The target is a YbjN domain-containing protein from the Terrabacteria group, and the sequence used may cover just one domain. Its binding site is mostly helical, with a patch of aromatic and aliphatic side chains bordered by polar ones.

Target sequence: MKEPLPSPSATVTQDAILASVVAFFQANDWSFSQHETEPILQMQYQGENGEWLFTVRVREMPGQVVFYSACPVMVPEKKRLAVAEFLTRANYDLIIGNFELDFEGGGVLYKTASIVNQGTDLSSQLIGQLVFVNVMTMDRYLPGLMSVIYANVSPSEAIAQIEQTPTPENP

Starting design, a 76-residue minibinder: GKDEPALILLIYYVAPELVEEAKESLKAGKSVKETIAEAAKELKSNGNKEKAIALLDKAMEIFKHIDLDDLKEIVQ

Predicted starting complex, target first:
């Protein structure tokens, strides 16, 4: 007696998603490590303003890929509310991704992600765009984050220094 | 150095069709500035003036240590 064969899956497997990201890193000659059992890739990213751990995590149901840049320092408890305000101000006009603060541990992440369904192409182009926004946004805001933590700069002043917008001419 | 990977990511973001050509230029020993100029010229010649402007604007924001002002003439 034979069990019926399972129907073809409509779901994009995490192995296929992970393979696409691995191919992207290999095609760009990036050094990365792959976790032995979890669908996780990691690399050390060198930005202009710091160096941090960049992590890729793949999930299923729905298929998804998530990219994380991890701030290289943990926020001391006394500074977490100020950092929360800073990150909220930084997030306001960001189109893709967001900063997150772990209030319990003080970790700060920048996250970009995509859903990957059947018919959705996870191209090197899309991967590159999600990686670009991620690492460039962390790099851009890292000096302000450090100034709030270590130099007692207010969140609004730190944002103003990063987002140095010329005074607009009123109509 | 670290300017070359940053340039490749920028090109993925603005004009991913040019990534392989940009990698070839960098491997051939062209500078980051020369590679940006080539990409902007190709974008303009292909009718993608808006992408050429975006590439130059973002490059100036990212590569503040490189004088890119003379490249603005490409998109005139």
């Amino acid at each position: 007696m034979k069990e019926p064969l399972p129907s073809p899956s409509a779901t994009v497997t995490q192995d296929a998603i992970l393979a696409s990201v691995v191919a992207f890193f290999q095609a760009n000659d990036w050094s990365f490590s792959q976790h032995e059992t979890e669908p996780i890739l990691q690399m050390q990213y060198q930005g202009e303003n710091g160096e941090w751990l960049f992590t890729v995590r793949v999930r299923e149901m729905p298929g998804q890929v998530v990219f994380y840049s991890a701030c290289p320092v943990m926020v001391p408890e006394k500074k977490r509310l100020a950092v929360a305000e800073f990150l909220t101000r930084a997030n306001y006009d960001l189109i893709i991704g967001n900063f997150e603060l772990d209030f319990e541990g003080g970790g700060v992440l920048y996250k970009t992600a995509s859903i990957v369904n059947q018919g959705t192409d996870l191209s090197s182009q899309l991967i590159g765009q999600l990686v670009f926004v991620n690492v460039m946004t962390m790099d851009r805001y890292l000096p302000g984050l450090m100034s709030v933590i270590y130099a007692n700069v207010s969140p609004s002043e730190a944002i103003a220094q990063i987002e140095q917008t010329p005074t607009p001419e009123n109509p | 150095g670290k300017d070359e990977p940053a340039l490749i990511l920028l090109i993925y973001y603005v004009a991913p069709e040019l990534v392989e050509e940009a990698k070839e230029s960098l491997k051939a020993g062209k500078s980051v500035k020369e590679t940006i100029a080539e990409a902007a010229k190709e974008l303009k010649s292909n009718g993608n003036k808006e992408k050429a402007i975006a590439l130059l604007d973002k490059a100036m924001e990212i590569f503040k240590h490189i004088d890119l002002d003379d490249l603005k003439e490409i998109v005139q």

Every structure and every effect on binding described here comes from computation, and none has been measured. Each candidate is built on the template, meaning the best design so far, and is compared with it. Changes are always to binder residues.

## Candidate 1

Leu10Val shortens a helix 1 side chain that rests against the target's Phe132. The calculation strongly disfavors it and finds no reliable bound pose. Valine probably cannot reach the ring as leucine does, and its branching near the backbone suits a helix less well.

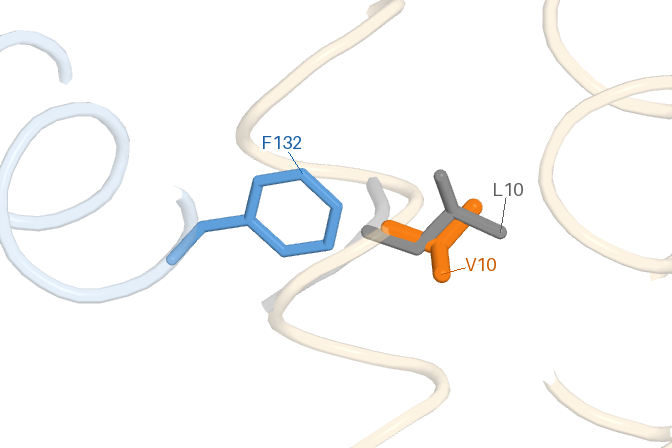
Leu10Val overlaid on the template's pose beside target Phe132, with the old side chain gray, the new one orange and target residues blue. Dashes in these pictures mark polar contacts in a single prediction; the text goes by what most predictions agree on, which may be fewer bonds.

## Candidate 2

Leu9Asn + Leu10Ala alters two neighbors in helix 1. Leu9 lies against the target's Trp30, Val131 and Phe132, and Leu10 shares Phe132. The pair is strongly disfavored, and the binder can no longer be placed with confidence. A polar amide and a small methyl group likely cover this greasy patch poorly, though their effects cannot be separated.

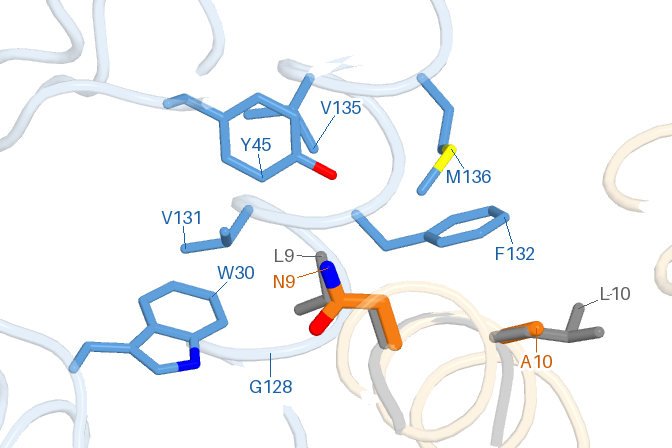
Leu9Asn + Leu10Ala overlaid on the template's pose, with target residues including Trp30, Val131 and Phe132.

## Candidate 3

Leu9Ser replaces only the leucine that meets the target's Trp30, Val131 and Phe132. It is heavily disfavored, with no dependable pose. Losing Leu9 is thus damaging by itself, presumably because serine is too small and polar to fill the space between those side chains.

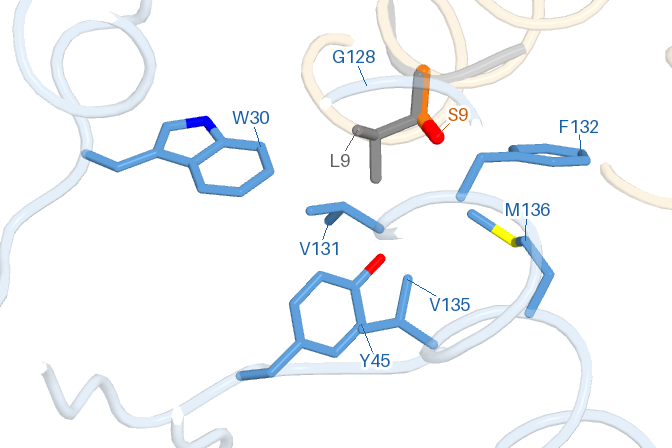
Leu9Ser overlaid on the template's pose, near target Trp30, Val131 and Phe132.

## Candidate 4

Tyr12Lys + Lys23Ser changes helices 1 and 2. Tyr12 contacts the target's Phe24, Ser124, Gln125 and Gly128, while Lys23 hydrogen-bonds to the target's Asn28 and Ala27 backbone. The calculation rates the pair about level with the template, which stays.

The binder adopts a different pose, in which Lys12 hydrogen-bonds to the backbone of target Asn49 and Ser23 has no lasting contact. The new arrangement may offset the losses, so this does not show that the old residues are dispensable in the original pose.

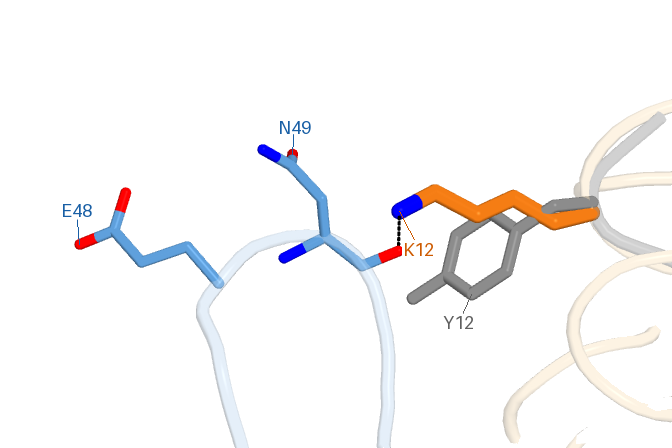
Tyr12Lys near target Glu48 and Asn49, with the old binder overlaid on the new pose.

## Candidate 5

Leu10Phe + Ile62Leu changes two residues that touch the target's Phe132; Ile62, in helix 4, also reaches target Met136. This candidate is disfavored, and its pose is uncertain. Both replacements are hydrophobic, which suggests that shape matters here too, but either could be responsible.

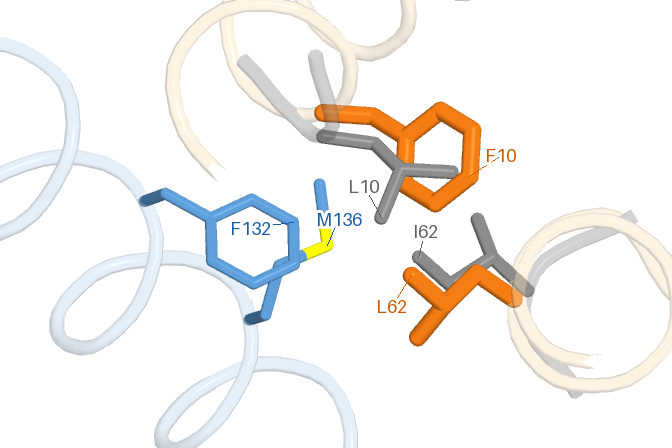
Leu10Phe + Ile62Leu with target Phe132 and Met136.

## Candidate 6

Asn48Gln lengthens a binder loop residue that has no stable contact with the target. The calculation favors it, and it becomes the template. Gln48 makes no steady contact either, but the binder's Tyr13 now leans on target Gln129. The benefit may be indirect, since nothing at the changed position explains it.

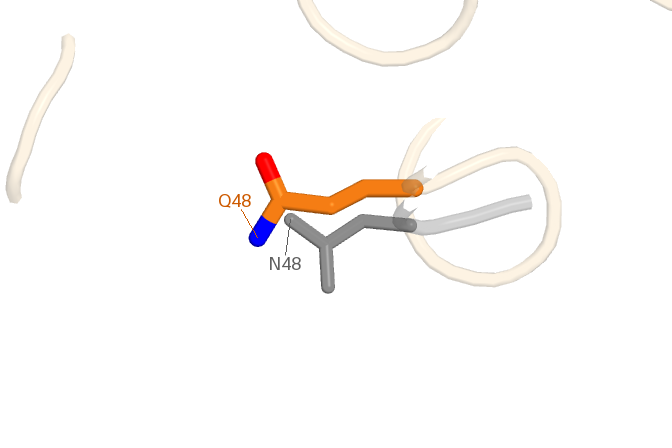
Asn48Gln, with no target residue near enough to draw.

## Candidate 7

Pro5Val + Pro16Lys replaces two prolines. Pro5, in helix 1, grazes the target's Trp30, and Pro16, in helix 2, sits against target Gln125. The result is strongly disfavored, with no trustworthy pose. Proline restricts the backbone, so either change might disturb how these helices meet the site.

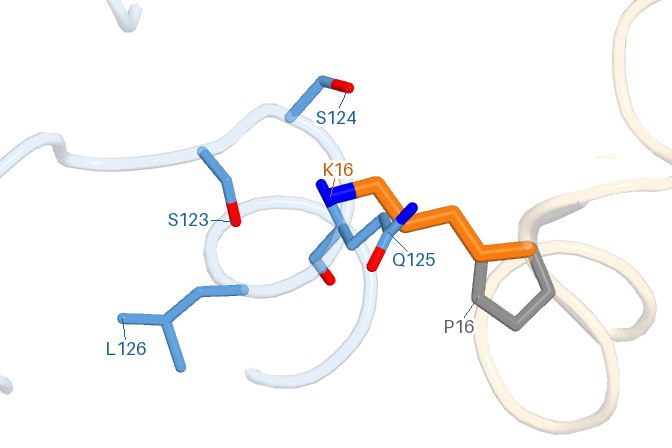
Pro16Lys overlaid on the template's pose, with target Ser123, Ser124, Gln125 and Leu126.

## Candidate 8

In Ala6Arg + Leu68Phe, the original helix 1 alanine only brushes the target's Met136, and the helix 5 leucine has no persistent contact. The calculation shows no real preference, so neither change is kept.

Arg6 forms a salt bridge with target Glu48 and lies along Met136, while Phe68 stays unengaged. The binder's Tyr12 gains a backbone hydrogen bond with target Gln129, and its Tyr13 loses contact with that residue. The cost of ordering and desolvating an arginine may cancel the gains.

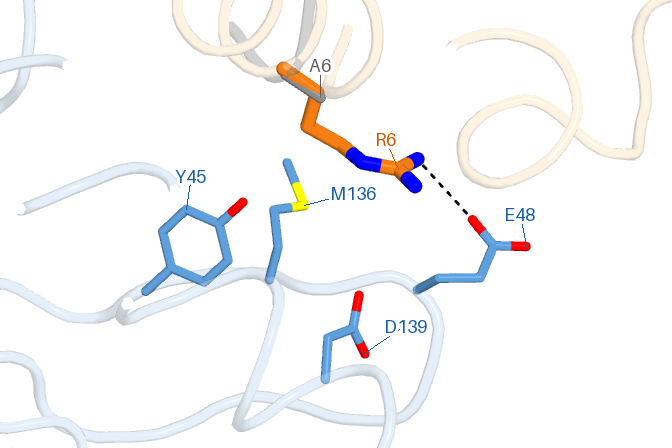
Ala6Arg with target Tyr45, Glu48, Met136 and Asp139.

## Candidate 9

Pro5Lys + Lys41Arg replaces the proline that skims target Trp30 and a helix 3 lysine with no regular target partner. The pair is strongly favored and joins Asn48Gln in the template.

Lys5 lies against the target's Trp30 and Tyr45, while Arg41 makes no lasting contact. Elsewhere, the binder's Lys2 gains a salt bridge with target Glu48, and its Lys58 settles on target Phe132. Lysine's long chain and positive tip suit aromatic rings, making position 5 the likelier contributor, but neither change is tested alone.

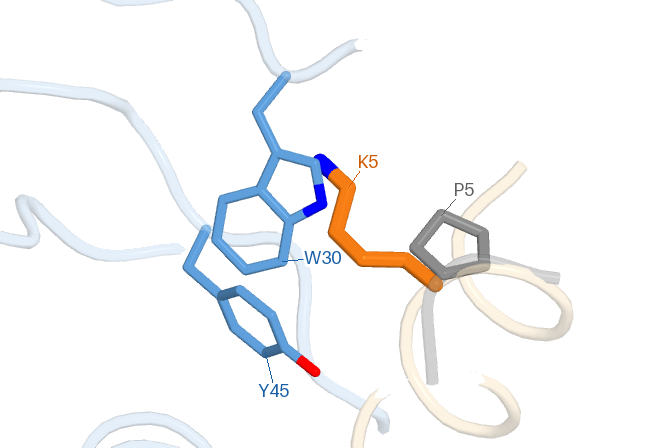
Pro5Lys with target Trp30 and Tyr45.

## Candidate 10

Leu9Trp enlarges a residue that now touches the target's Trp30, Tyr45, Val131 and Phe132. The calculation disfavors it by a wide margin and yields no convincing pose. The indole is probably too bulky for a space that fits leucine.

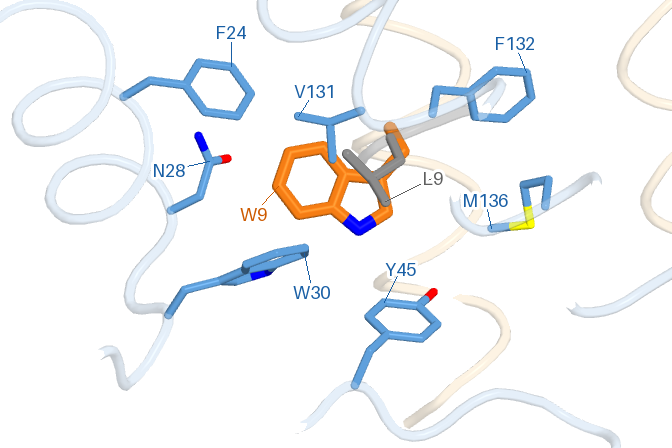
Leu9Trp among target residues including Trp30, Tyr45, Val131 and Phe132.

## Candidate 11

Ser31Thr adds a methyl group to a binder loop residue with no sustained target contact. The outcome is essentially unchanged, and the template stays. Thr31 also finds no partner, consistent with a mild substitution away from the interface.

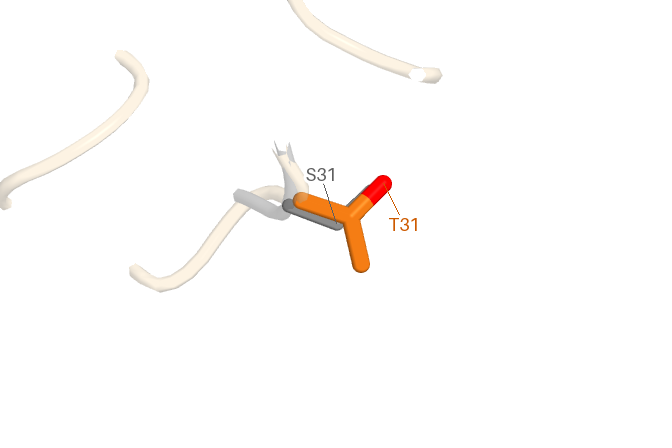
Ser31Thr, with no target residue within drawing range.

## Candidate 12

Pro16Lys, this time alone, replaces the proline resting on target Gln125. It is strongly disfavored. Lys16 still touches Gln125, but the binder's Tyr12 loses its packing against target Asn28, and its Lys58 leaves target Phe132. These losses elsewhere suggest that proline helps set the geometry between helices 1 and 2, which a flexible lysine may not preserve.

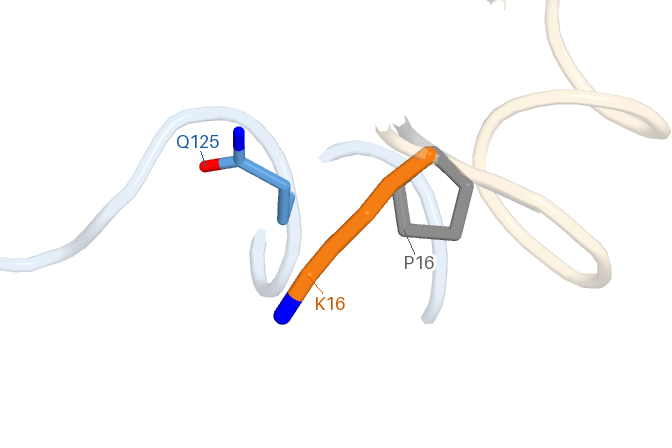
Pro16Lys with target Gln125.

## Candidate 13

Leu55Val + Glu73Ala trims residues in helices 4 and 5, neither in steady contact with the target. The calculation is indifferent, and the pair is not carried forward. The new residues also stay out of the interface, and the fold seems to tolerate them.

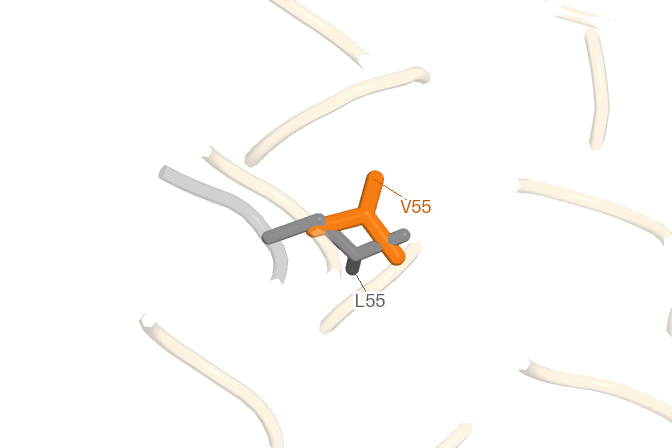
Leu55Val, with no target residue close enough to show.

## Candidate 14

Leu9Lys puts a charge where leucine meets the target's Trp30, Tyr45, Val131 and Phe132. The change is heavily disfavored, leaving no reliable pose. Burying an ammonium group among nonpolar side chains without a countercharge is likely costly.

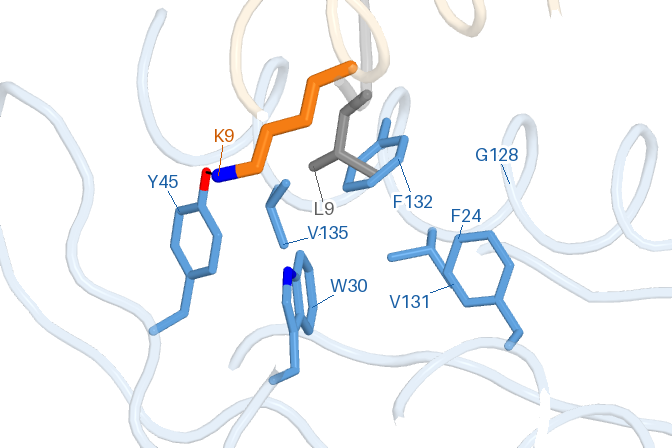
Leu9Lys with target residues including Trp30, Tyr45, Val131 and Phe132.

## Candidate 15

Leu9Asn + Pro16Tyr replaces both the leucine on the target's hydrophobic patch and the proline against target Gln125. The calculation strongly disfavors the combination and cannot place the binder with confidence. Other substitutions at each position are damaging alone, so lost packing and altered backbone geometry may both contribute.

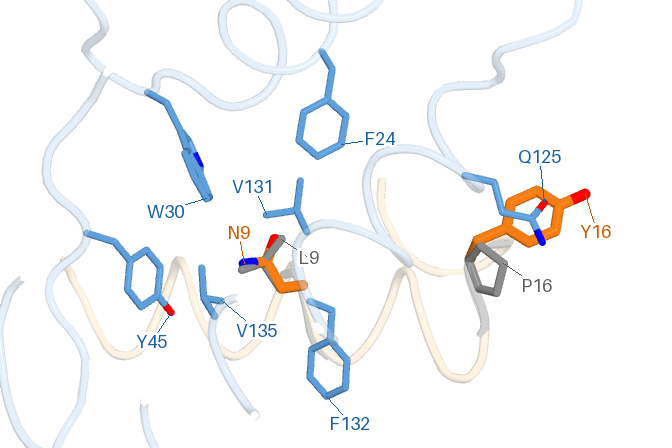
Leu9Asn + Pro16Tyr overlaid on the template's pose, near target Trp30, Tyr45, Gln125 and Phe132.

## Candidate 16

Lys23Trp exchanges the lysine that hydrogen-bonds to the target's Asn28 and Ala27 backbone for an aromatic residue. It is strongly disfavored, and no dependable pose emerges. A rigid indole probably cannot reproduce those bonds and may crowd this polar edge. Bulk could well matter, since serine is tolerated here alongside Tyr12Lys, albeit in another pose.

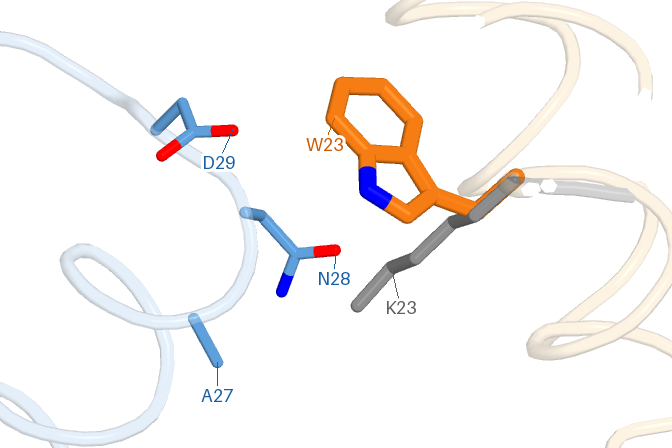
Lys23Trp overlaid on the template's pose, with target Ala27, Asn28 and Asp29.

## Candidate 17

Glu4Lys + Ala54Glu alters charges in helices 1 and 4, at positions without stable target contacts. The calculation finds it about equal to the template, which is retained. Neither new residue engages the target. The binder's Lys5 loses target Tyr45 and its Lys58 loses target Phe132, suggesting that these particular contacts are not essential.

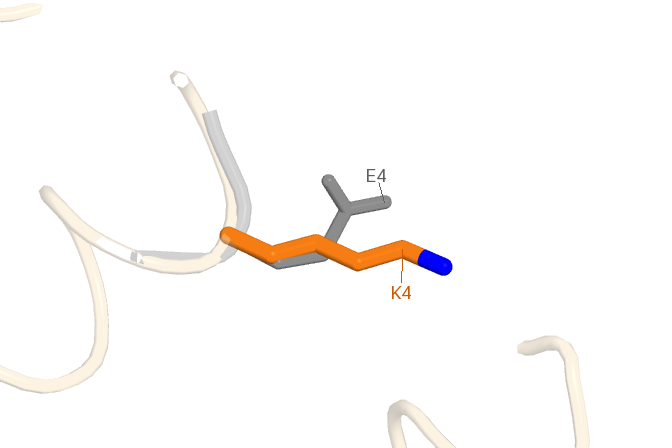
Glu4Lys, with no target residue near enough to appear.

## Final design

The best design is candidate 9, which carries Pro5Lys + Lys41Arg + Asn48Gln. The calculation strongly favors it over the starting design and predicts its interface with confidence.

Final sequence: GKDEKALILLIYYVAPELVEEAKESLKAGKSVKETIAEAARELKSNGQKEKAIALLDKAMEIFKHIDLDDLKEIVQ

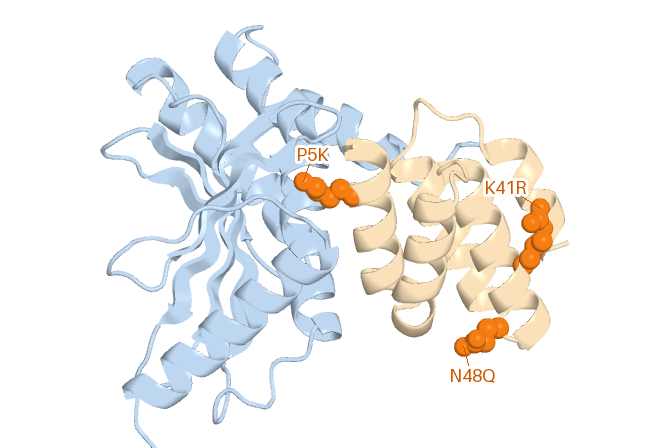
The final complex, with the target pale blue, the binder pale orange and the side chains that differ from the start as orange spheres.

## What this target wants

The predictions favor a closely fitted hydrophobic center on binder helix 1. Leu9 sits among the target's Trp30, Tyr45, Val131 and Phe132, and is preferred to small polar, charged or bulky aromatic replacements. At position 10, leucine is preferred to valine. The binder's Tyr13 and Ile62 complete the modelled packing around target Phe132, though neither is tested alone.

Around that center, the predictions favor proline at binder position 16, against target Gln125, and a hydrogen-bonding lysine at 23, by target Ala27 and Asn28. Lysine at 16 and tryptophan at 23 are best avoided. In this pose, the binder's Tyr12 supplies both a ring against target Phe24 and a hydrogen bond to target Asn28.

The predicted gains come from outside the center: Gln48 in a binder loop, and Lys5 together with Arg41. That pair brings lysines near the binder's N-terminus against the target's Trp30, Tyr45 and Glu48, although an added salt bridge does not guarantee a gain. Overall, the predictions favor preserving the size and shape of the central side chains and exploring at the edges.